Review of a nanobody against the archaeal UPF0201 protein DRN28_05690

A tyrosine on a loop marks this site on DRN28_05690, a UPF0201 protein from Archaea. Beside it lie a loop rich in glutamine and a set of strands where hydrophobic and charged side chains mix.

Target sequence: MKGRVEIRVPLYPTESEEKVREAVLRIFPDAELRCEGEMLLGEAEELDTFLDIIKRHRIRDSAREFLLRRKSSGEYIFELNKQVATVGVVNFVEEQQPLGSILVILRPESDEEFIKRLTPTFEESEGEE

Starting nanobody: QVQLQESGGGLVQAGGSLTLSCAVSGLVSGLKATGWFRQAPGKEREFVAAIRWSGGSTYYTDSVKGRFTISRDNAKNTVFLQMNSLKPEDTAVYYCAASAWDEVGFLSRPNFYIYWGQGTQVTVSS

The predicted pose of the binder on its target:
């Protein structure tokens, strides 16, 4: 699945740029990232890894509900936990984190297919969070 | 999408006052901060002021403290920059910007802001 993804991550003095870059790439492997000042900035197009992580970790229901609250005109704005992203975990955050967060601005090519990928079938609903 | 519309710019004599407005529309529920930046010809865009939407905390660059006041009307999603005691050095294009973050240590960074207005010219004559 394709889309437009914009990524922004603060880089604190105590952080490794390479580790923060790796955390982003574990969720958006096609991201092209550059460091500008104290920020890591990126663009990506592939949504499959992000969606597959959510499915494998059985959080499609909570992810869908969270993202729908942050939708306007097919655009989603959300923050991901930077620390757990280093091990390939998608965790949506609402509160300020000590080292900031991964800010994501996501516009799927097809909003309908995006939401469908976040919707378990009836048989799959057991074990979803 | 978020759209920002600045207004209130113009020509003013040194020592005068102006009020800039920034109307924020669209996906506003995801936004947490609004800032003002300015850019004089041949210079980099610089931070002026920011306001956090939660709690209303305000932040200013040193050169405008005591002269400029940022405020927000939550009901209208409009942010204001009251500029008093204007100097020729305040001449610039003023940009409104919005962010989905409100991290205090980053409010002065242009790359912290996701959405930008088109700018409004402020000219302070001597």
């Amino acid at each position: 699945m394709k889309g437009r993804v914009e990524i922004r991550v603060p880089l604190y003095p105590t952080e490794s740029e390479e580790k923060v870059r790796e955390a982003v790439l574990r969720i958006f492997p096609d991201a092209e990232l550059r460091c500008e000042g104290e920020m890591l900035l990126g663009e990506a197009e592939e949504l499959d890894t992000f969606l597959d992580i959510i499915k494998r970790h059985r959080i499609r229901d909570s992810a869908r509900e969270f993202l729908l609250r942050r939708k306007s005109s097919g655009e989603y704005i959300f923050e991901l936990n930077k620390q757990v992203a280093t091990v390939g975990v998608v965790n949506f955050v609402e509160e300020q984190q000590p080292l900031g967060s991964i800010l994501v601005i996501l516009r799927p090519e097809s909003d309908e297919e995006f939401i469908k990928r976040l919707t378990p079938t009836f048989e799959e609903s057991e074990g979803e969070e | 999408q978020v759209q920002l519309q600045e207004s209130g710019g113009g020509l003013v004599q040194a020592g005068g006052s102006l009020t800039l407005s920034c109307a924020v529309s669209g996906l506003v529920s995801g936004l947490k901060a609004t800032g003002w930046f300015r850019q004089a010809p041949g210079k980099e865009r610089e931070f002026v002021a920011a306001i956090r939407w939660s709690g209303g905390s305000t932040y200013y660059t040193d050169s405008v403290k005591g002269r400029f006041t940022i405020s927000r009307d939550n009901a209208k999603n409009t942010v204001f920059l009251q500029m008093n005691s204007l100097k020729p050095e305040d001449t610039a294009v003023y940009y409104c910007a919005a962010s989905a973050w409100d991290e205090v240590g980053f409010l002065s960074r242009p790359n912290f802001y996701i959405y930008w207005g088109q700018g409004t010219q402020v000219t302070v004559s001597s």

Structures and outcomes here are computed rather than measured, with each mutation's effect inferred from how a model rates the predicted interface. Numbering is sequential along each chain and follows no antibody scheme.

The starting design, the first lead, engages mainly through CDR3. Its W101 lies against target R8, P10, M39, E79 and L103, while its E103 and F106 meet the loop tyrosine, Y12. From CDR1, L27 rests on target R70, K71, S72 and I77. All mutations are in the nanobody, and each candidate is built on and compared with the current lead.

The first candidate combines V28I and E103N. V28 in CDR1 has no steady target contact, whereas E103 hydrogen-bonds to target Y12 and Q96. Predicted affinity is lower, and the starting design stays. The model cannot place this variant reliably. The shorter asparagine may fall short of its partners in this setting, but V28I could also be responsible.

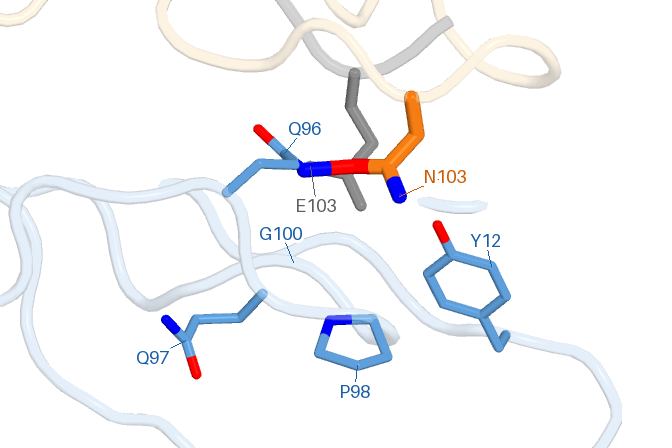
E103N near target Y12, Q96, Q97 and P98, with the old side chain gray, the new one orange and target residues blue. Here and below, any dashes link polar atoms that lie close in one sampled model; the text counts only contacts that most of the models share.

Next, E103H changes the same partner of Y12 and Q96, together with N111D. Binder N111 hydrogen-bonds to target E36, makes a backbone hydrogen bond with R8 and leans on L41. The pair is predicted to bind worse. Its contacts are uncertain, though an aspartate beside E36 would plausibly be repelled.

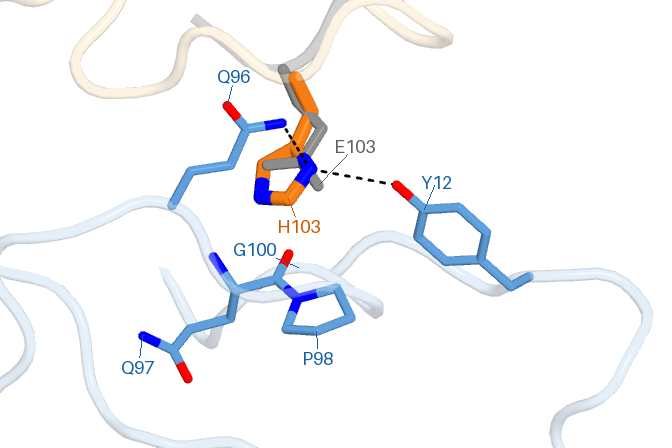
E103H with target Y12, Q96, Q97 and P98.

S29T and F106Y alter a serine that grazes target R69 and a ring seated on P10, Y12 and M39. The modelled interaction gets weaker, and no dependable structure emerges. The added hydroxyl may be awkward in a largely nonpolar spot, although its effect cannot be separated from that of S29T.

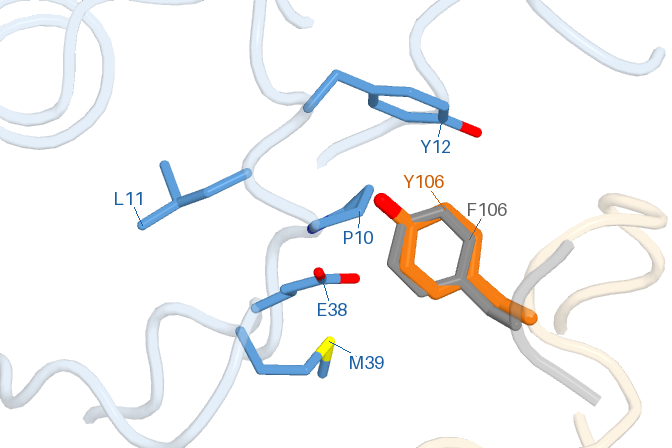
F106Y among target P10, L11, Y12, E38 and M39.

Another candidate carries K32R, A100R and R109N. In CDR1, K32 forms a salt bridge with target E79 and hydrogen-bonds to the E94 backbone. In CDR3, A100 touches target L103 and R109 pairs with E38. This design is predicted to bind better and becomes the current lead, with all three mutations carried forward.

R100 now supplies the salt bridge to E79, despite the like charge of target R70 nearby. R32 only brushes Q96, and N109 skims E36, E38 and M39. Binder D102 gains a hydrogen bond to Q96 and F106 reaches E38, while L27 leaves R70, K71 and S72. Engaging E79 from CDR3 may anchor the main binding loop more firmly, but no single mutation can be credited.

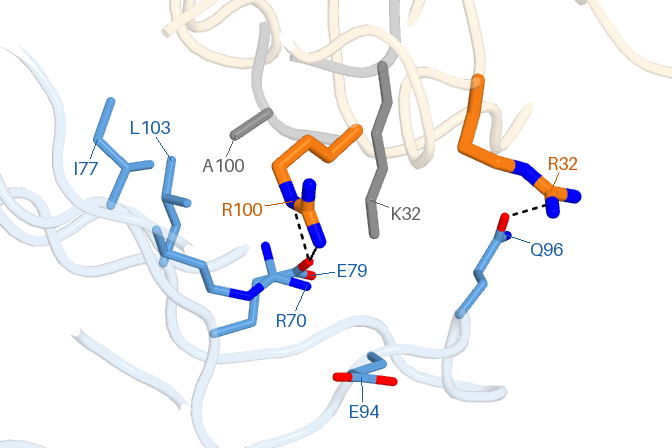
A100R and K32R with target R70, E79, E94, Q96 and L103.

N109M and F112V change two lightly engaged residues, N109 near target E36, E38 and M39, and F112 at the edge of M39. Predicted affinity falls, so neither is kept. The new arrangement is uncertain, and such faint original contacts do little to explain the loss. F112 may help support the loop itself.

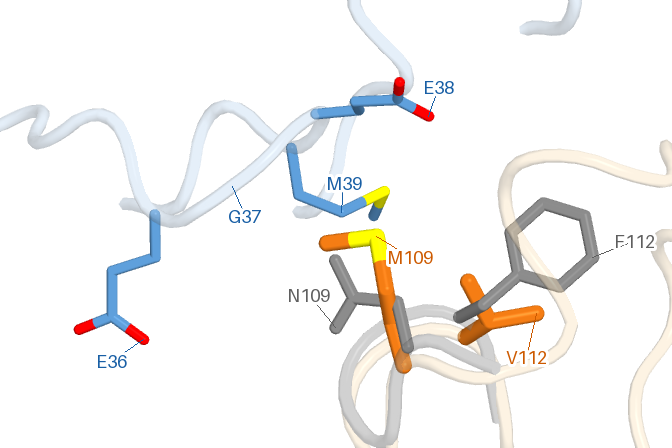
N109M and F112V beside target E36, E38 and M39.

F106I and Y115M replace aromatic rings with aliphatic chains. In the current lead, F106 sits against target P10, Y12 and E38, and Y115 against I77. The modelled interaction gets much weaker. There is no reliable complex to inspect, but flat rings may cover these surfaces more fully than the replacements can.

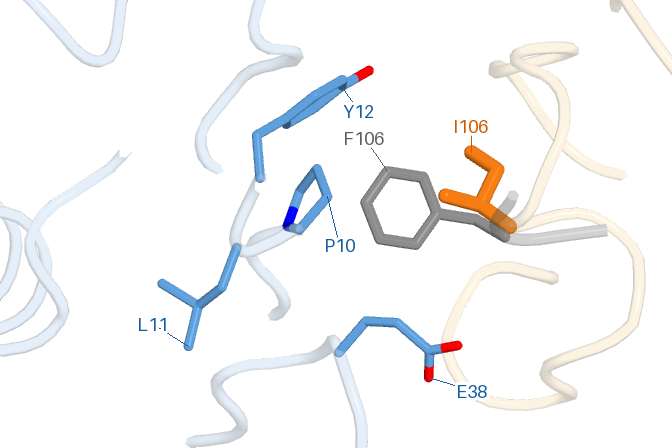
F106I laid onto the lead's pose, with target P10, L11, Y12 and E38.

G105D, N109D and F112W come together at positions that lightly touch the target patch of E36, E38 and M39. The candidate is predicted to bind far worse, and its placement is unresolved. Adding aspartates near the target's glutamates probably causes repulsion, and the bulkier tryptophan may crowd the loop.

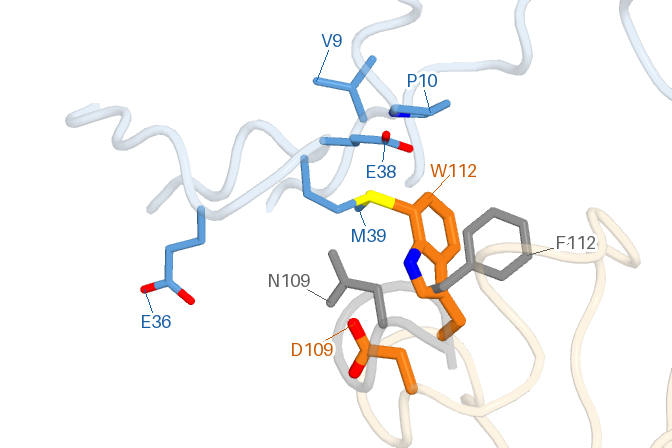
F112W and N109D near target P10, E36, E38 and M39.

F106L swaps the ring on target P10, Y12 and E38 for leucine, while Y113S shrinks a residue that makes a backbone hydrogen bond with R8. Predicted affinity drops sharply, leaving no trustworthy contacts. Serine can make the same backbone bond, so lost ring packing or a less well supported loop seems the likelier cause.

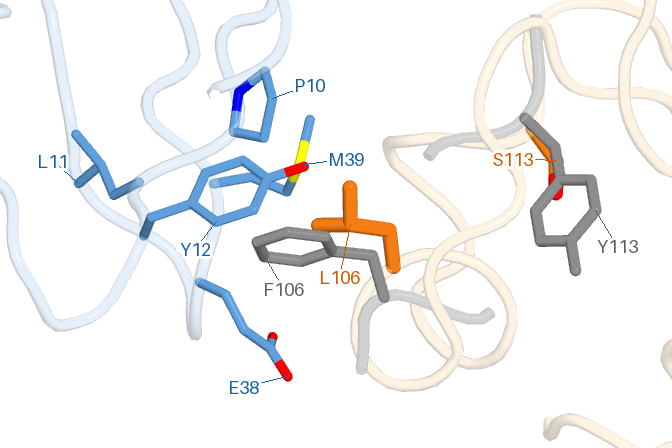
F106L and Y113S laid onto the lead's pose, near target P10, Y12, E38 and M39.

R100A restores the original alanine in place of the arginine paired with target E79, and N111V changes the residue adjoining R8 and L41. The result is a much weaker modelled interaction with no settled geometry. Alanine cannot form the salt bridge, and branched valine may disturb the backbone beside R8.

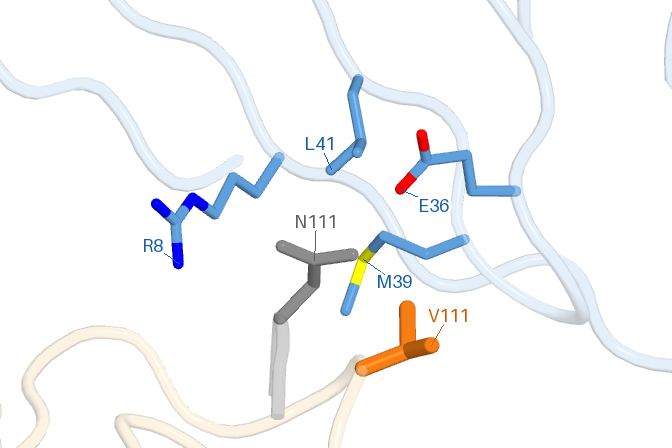
N111V with target R8, E36, M39 and L41.

F106Y returns, this time with I114V. The phenylalanine contacts target P10, Y12 and E38, and the isoleucine lies on I77 and L103. This combination is predicted to bind worse and cannot be positioned with confidence. The result again fits an unwelcome hydroxyl at 106, though valine also offers less hydrophobic surface.

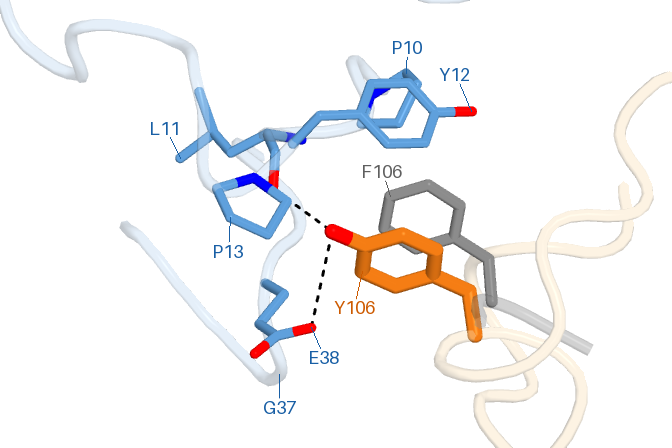
F106Y beside target P10, L11, Y12, P13 and E38.

The next candidate has L27F, Y113I and Y115D. L27 just reaches target R69, Y113 makes its backbone bond with R8, and Y115 covers I77. Predicted affinity is far lower. With the new contacts unknown, one reasonable suspect is aspartate, which would put a charge against the nonpolar I77.

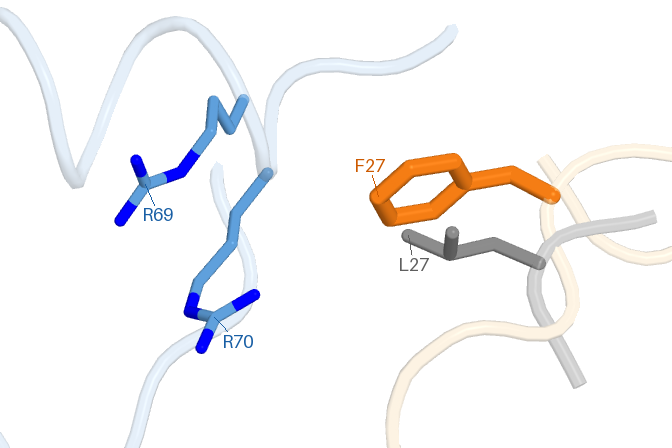
L27F near target R69 and R70.

Y113R and I114V alter neighbours that meet target R8 and the I77 and L103 patch, respectively. The modelled interaction weakens greatly, and the binding geometry is unclear. The new arginine could repel R8, adding to any packing lost with the smaller valine.

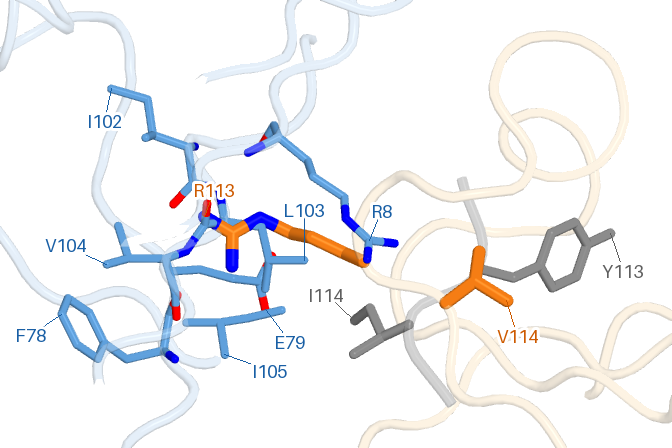
I114V and Y113R laid onto the lead's pose, with target R8, E79, L103 and I105.

F106L, I114M and Y115R span both hydrophobic patches, with F106 on target P10 and Y12, I114 on I77 and L103, and Y115 on I77. Binding is predicted to be far worse, and the current lead stands. No convincing complex is found. Losing both rings while bringing a charge toward I77 would be expected to undermine packing.

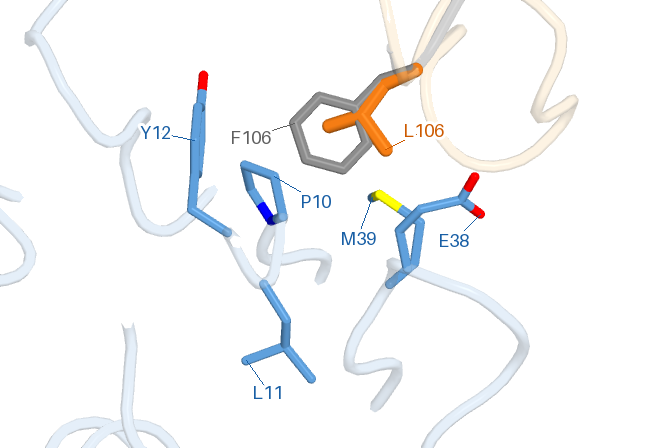
F106L laid onto the lead's pose, among target P10, Y12, E38 and M39.

E103N is now paired with G105P. In the current lead, E103 rests against target Y12 and G105 makes glancing contact with E38. The modelled interaction gets much stronger, and both mutations pass into a new lead.

N103 lies against Y12 and hydrogen-bonds to Y12, Q96 and the backbone of Q97 and P98. P105 also settles on Y12, while binder R32 gains packing with Q96 and I114 with R8. Unlike glutamate, asparagine can donate hydrogen bonds to backbone carbonyls, and proline may hold the loop in a suitable shape. Since E103N lowered predicted affinity alongside V28I in the starting design, its value may depend on P105 or the other accumulated mutations, or V28I may have masked it.

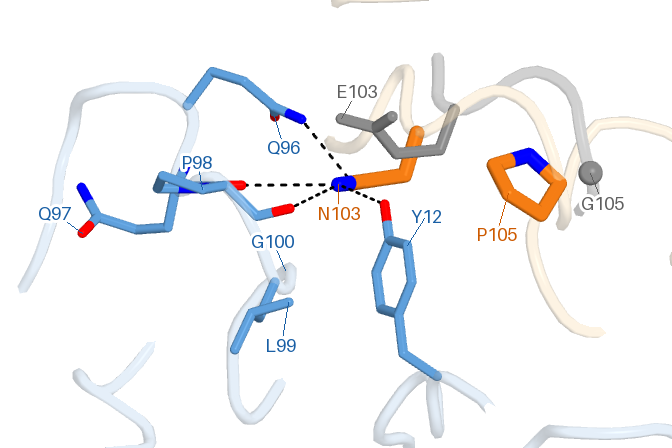
E103N and G105P with target Y12, Q96, Q97 and P98.

R100A and N103E put back two starting residues, replacing the salt-bridge partner of target E79 and the amide bonded to Y12 and the Q96 to P98 stretch. Predicted affinity is much lower, so the lead keeps R100 and N103. The variant has no reliable placement, but the loss suggests that at least one of these polar anchors matters even with P105 present.

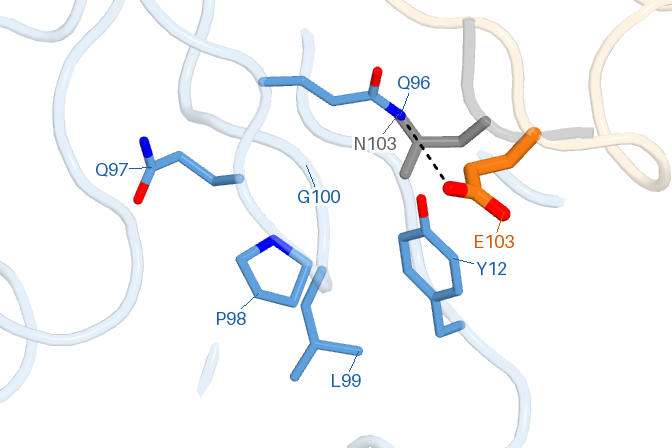
N103E beside target Y12, Q96, Q97 and P98.

D102H and F106V change an aspartate hydrogen-bonded to target Q96 and a ring that now spans P10, L11, Y12 and E38. This candidate is predicted to bind much worse. H102 preserves the Q96 contacts, but V106 retains only E38. Binder R32 loses its bond to the E94 backbone, N103 switches to a backbone hydrogen bond with Y12, and P105 and F112 gain contact with E38. The likeliest reading is that valine leaves the ring's seat underfilled and the loop shifts, although H102 may contribute.

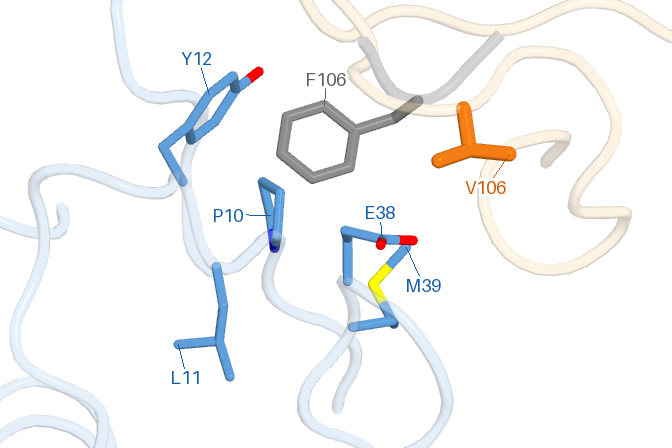
F106V among target P10, L11, Y12, E38 and M39.

W101Q, N109F and I114F follow. W101 nestles among target R8, P10, M39 and L103 and hydrogen-bonds to S101. N109 skims E36 and M39, and I114 contacts R8, I77 and L103. A far weaker modelled interaction results, without a clear structure. Glutamine probably cannot replace tryptophan's broad surface, and either phenylalanine could add crowding.

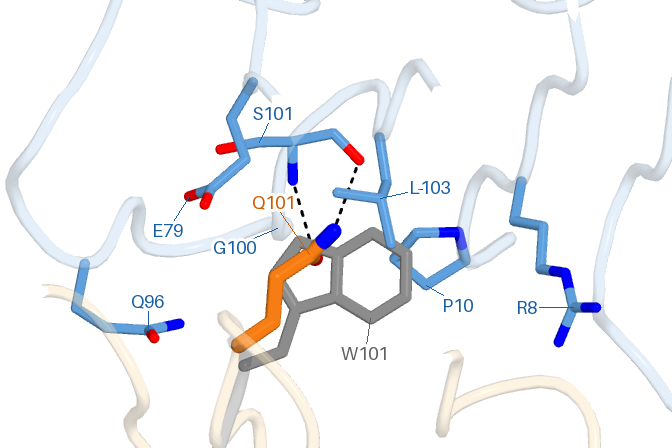
W101Q with target R8, P10, E79, S101 and L103.

G30P in CDR1 and R52I in CDR2 affect residues with no consistent target contact. Predicted affinity is higher, and both are kept. Neither new residue engages the target steadily, and binder R32 loses its packing against Q96, so the contacts do not explain the gain. A stiffer CDR1 or altered support for CDR3 is possible.

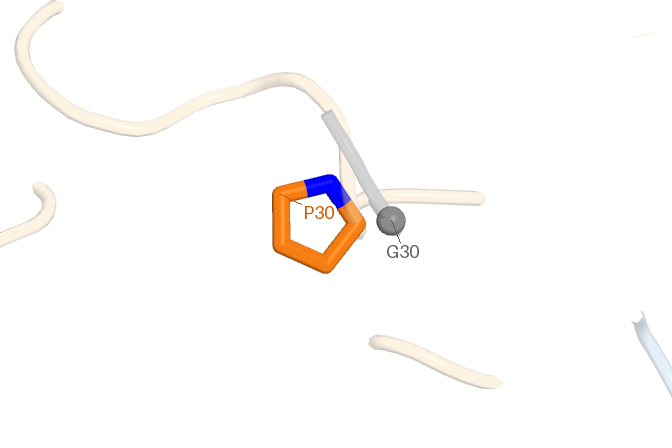
G30P, with no target residue close enough to be drawn.

This candidate is the best overall and is predicted to bind far better than the start, with a confidently modelled interface. It carries G30P, K32R, R52I, A100R, E103N, G105P and R109N.

Final sequence: QVQLQESGGGLVQAGGSLTLSCAVSGLVSPLRATGWFRQAPGKEREFVAAIIWSGGSTYYTDSVKGRFTISRDNAKNTVFLQMNSLKPEDTAVYYCAASRWDNVPFLSNPNFYIYWGQGTQVTVSS

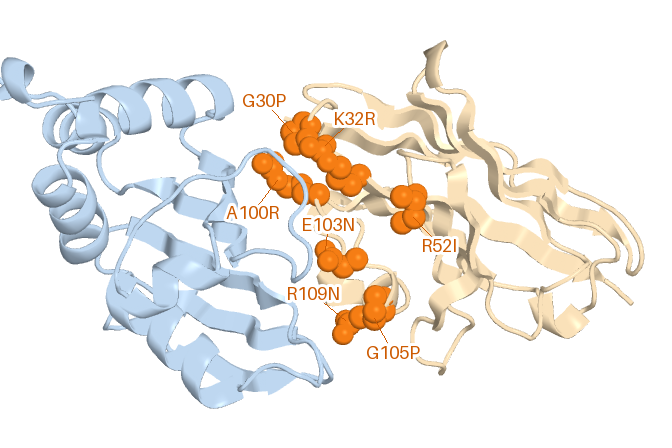
The whole final complex, with the target pale blue, the binder pale orange and side chains that differ from the start as orange spheres.

The predictions favor a binder whose CDR3 combines hydrophobic packing with well-placed polar groups, though every mutation came with others, so individual preferences remain inferences. On the target strands, they favor tryptophan at 101 among R8, P10, M39 and L103, arginine at 100 paired with E79, and isoleucine at 114 and tyrosine at 115 over I77. Binder N111 and Y113 add backbone hydrogen bonds with R8. Around target Y12, they favor phenylalanine at 106, proline at 105 and a short neutral amide at 103, which joins D102 in bonding to the glutamine-rich loop. Binder R32 reaches the E94 backbone, and P30 with I52 appears to help indirectly.

The predictions argue against acidic side chains facing target E36 and E38, charged replacements for binder Y115, and substitutions at W101, N111, Y113 or I114. The most frequently repeated warning concerns F106: every candidate that replaces it, whether with tyrosine, leucine, isoleucine or valine, is predicted to bind worse.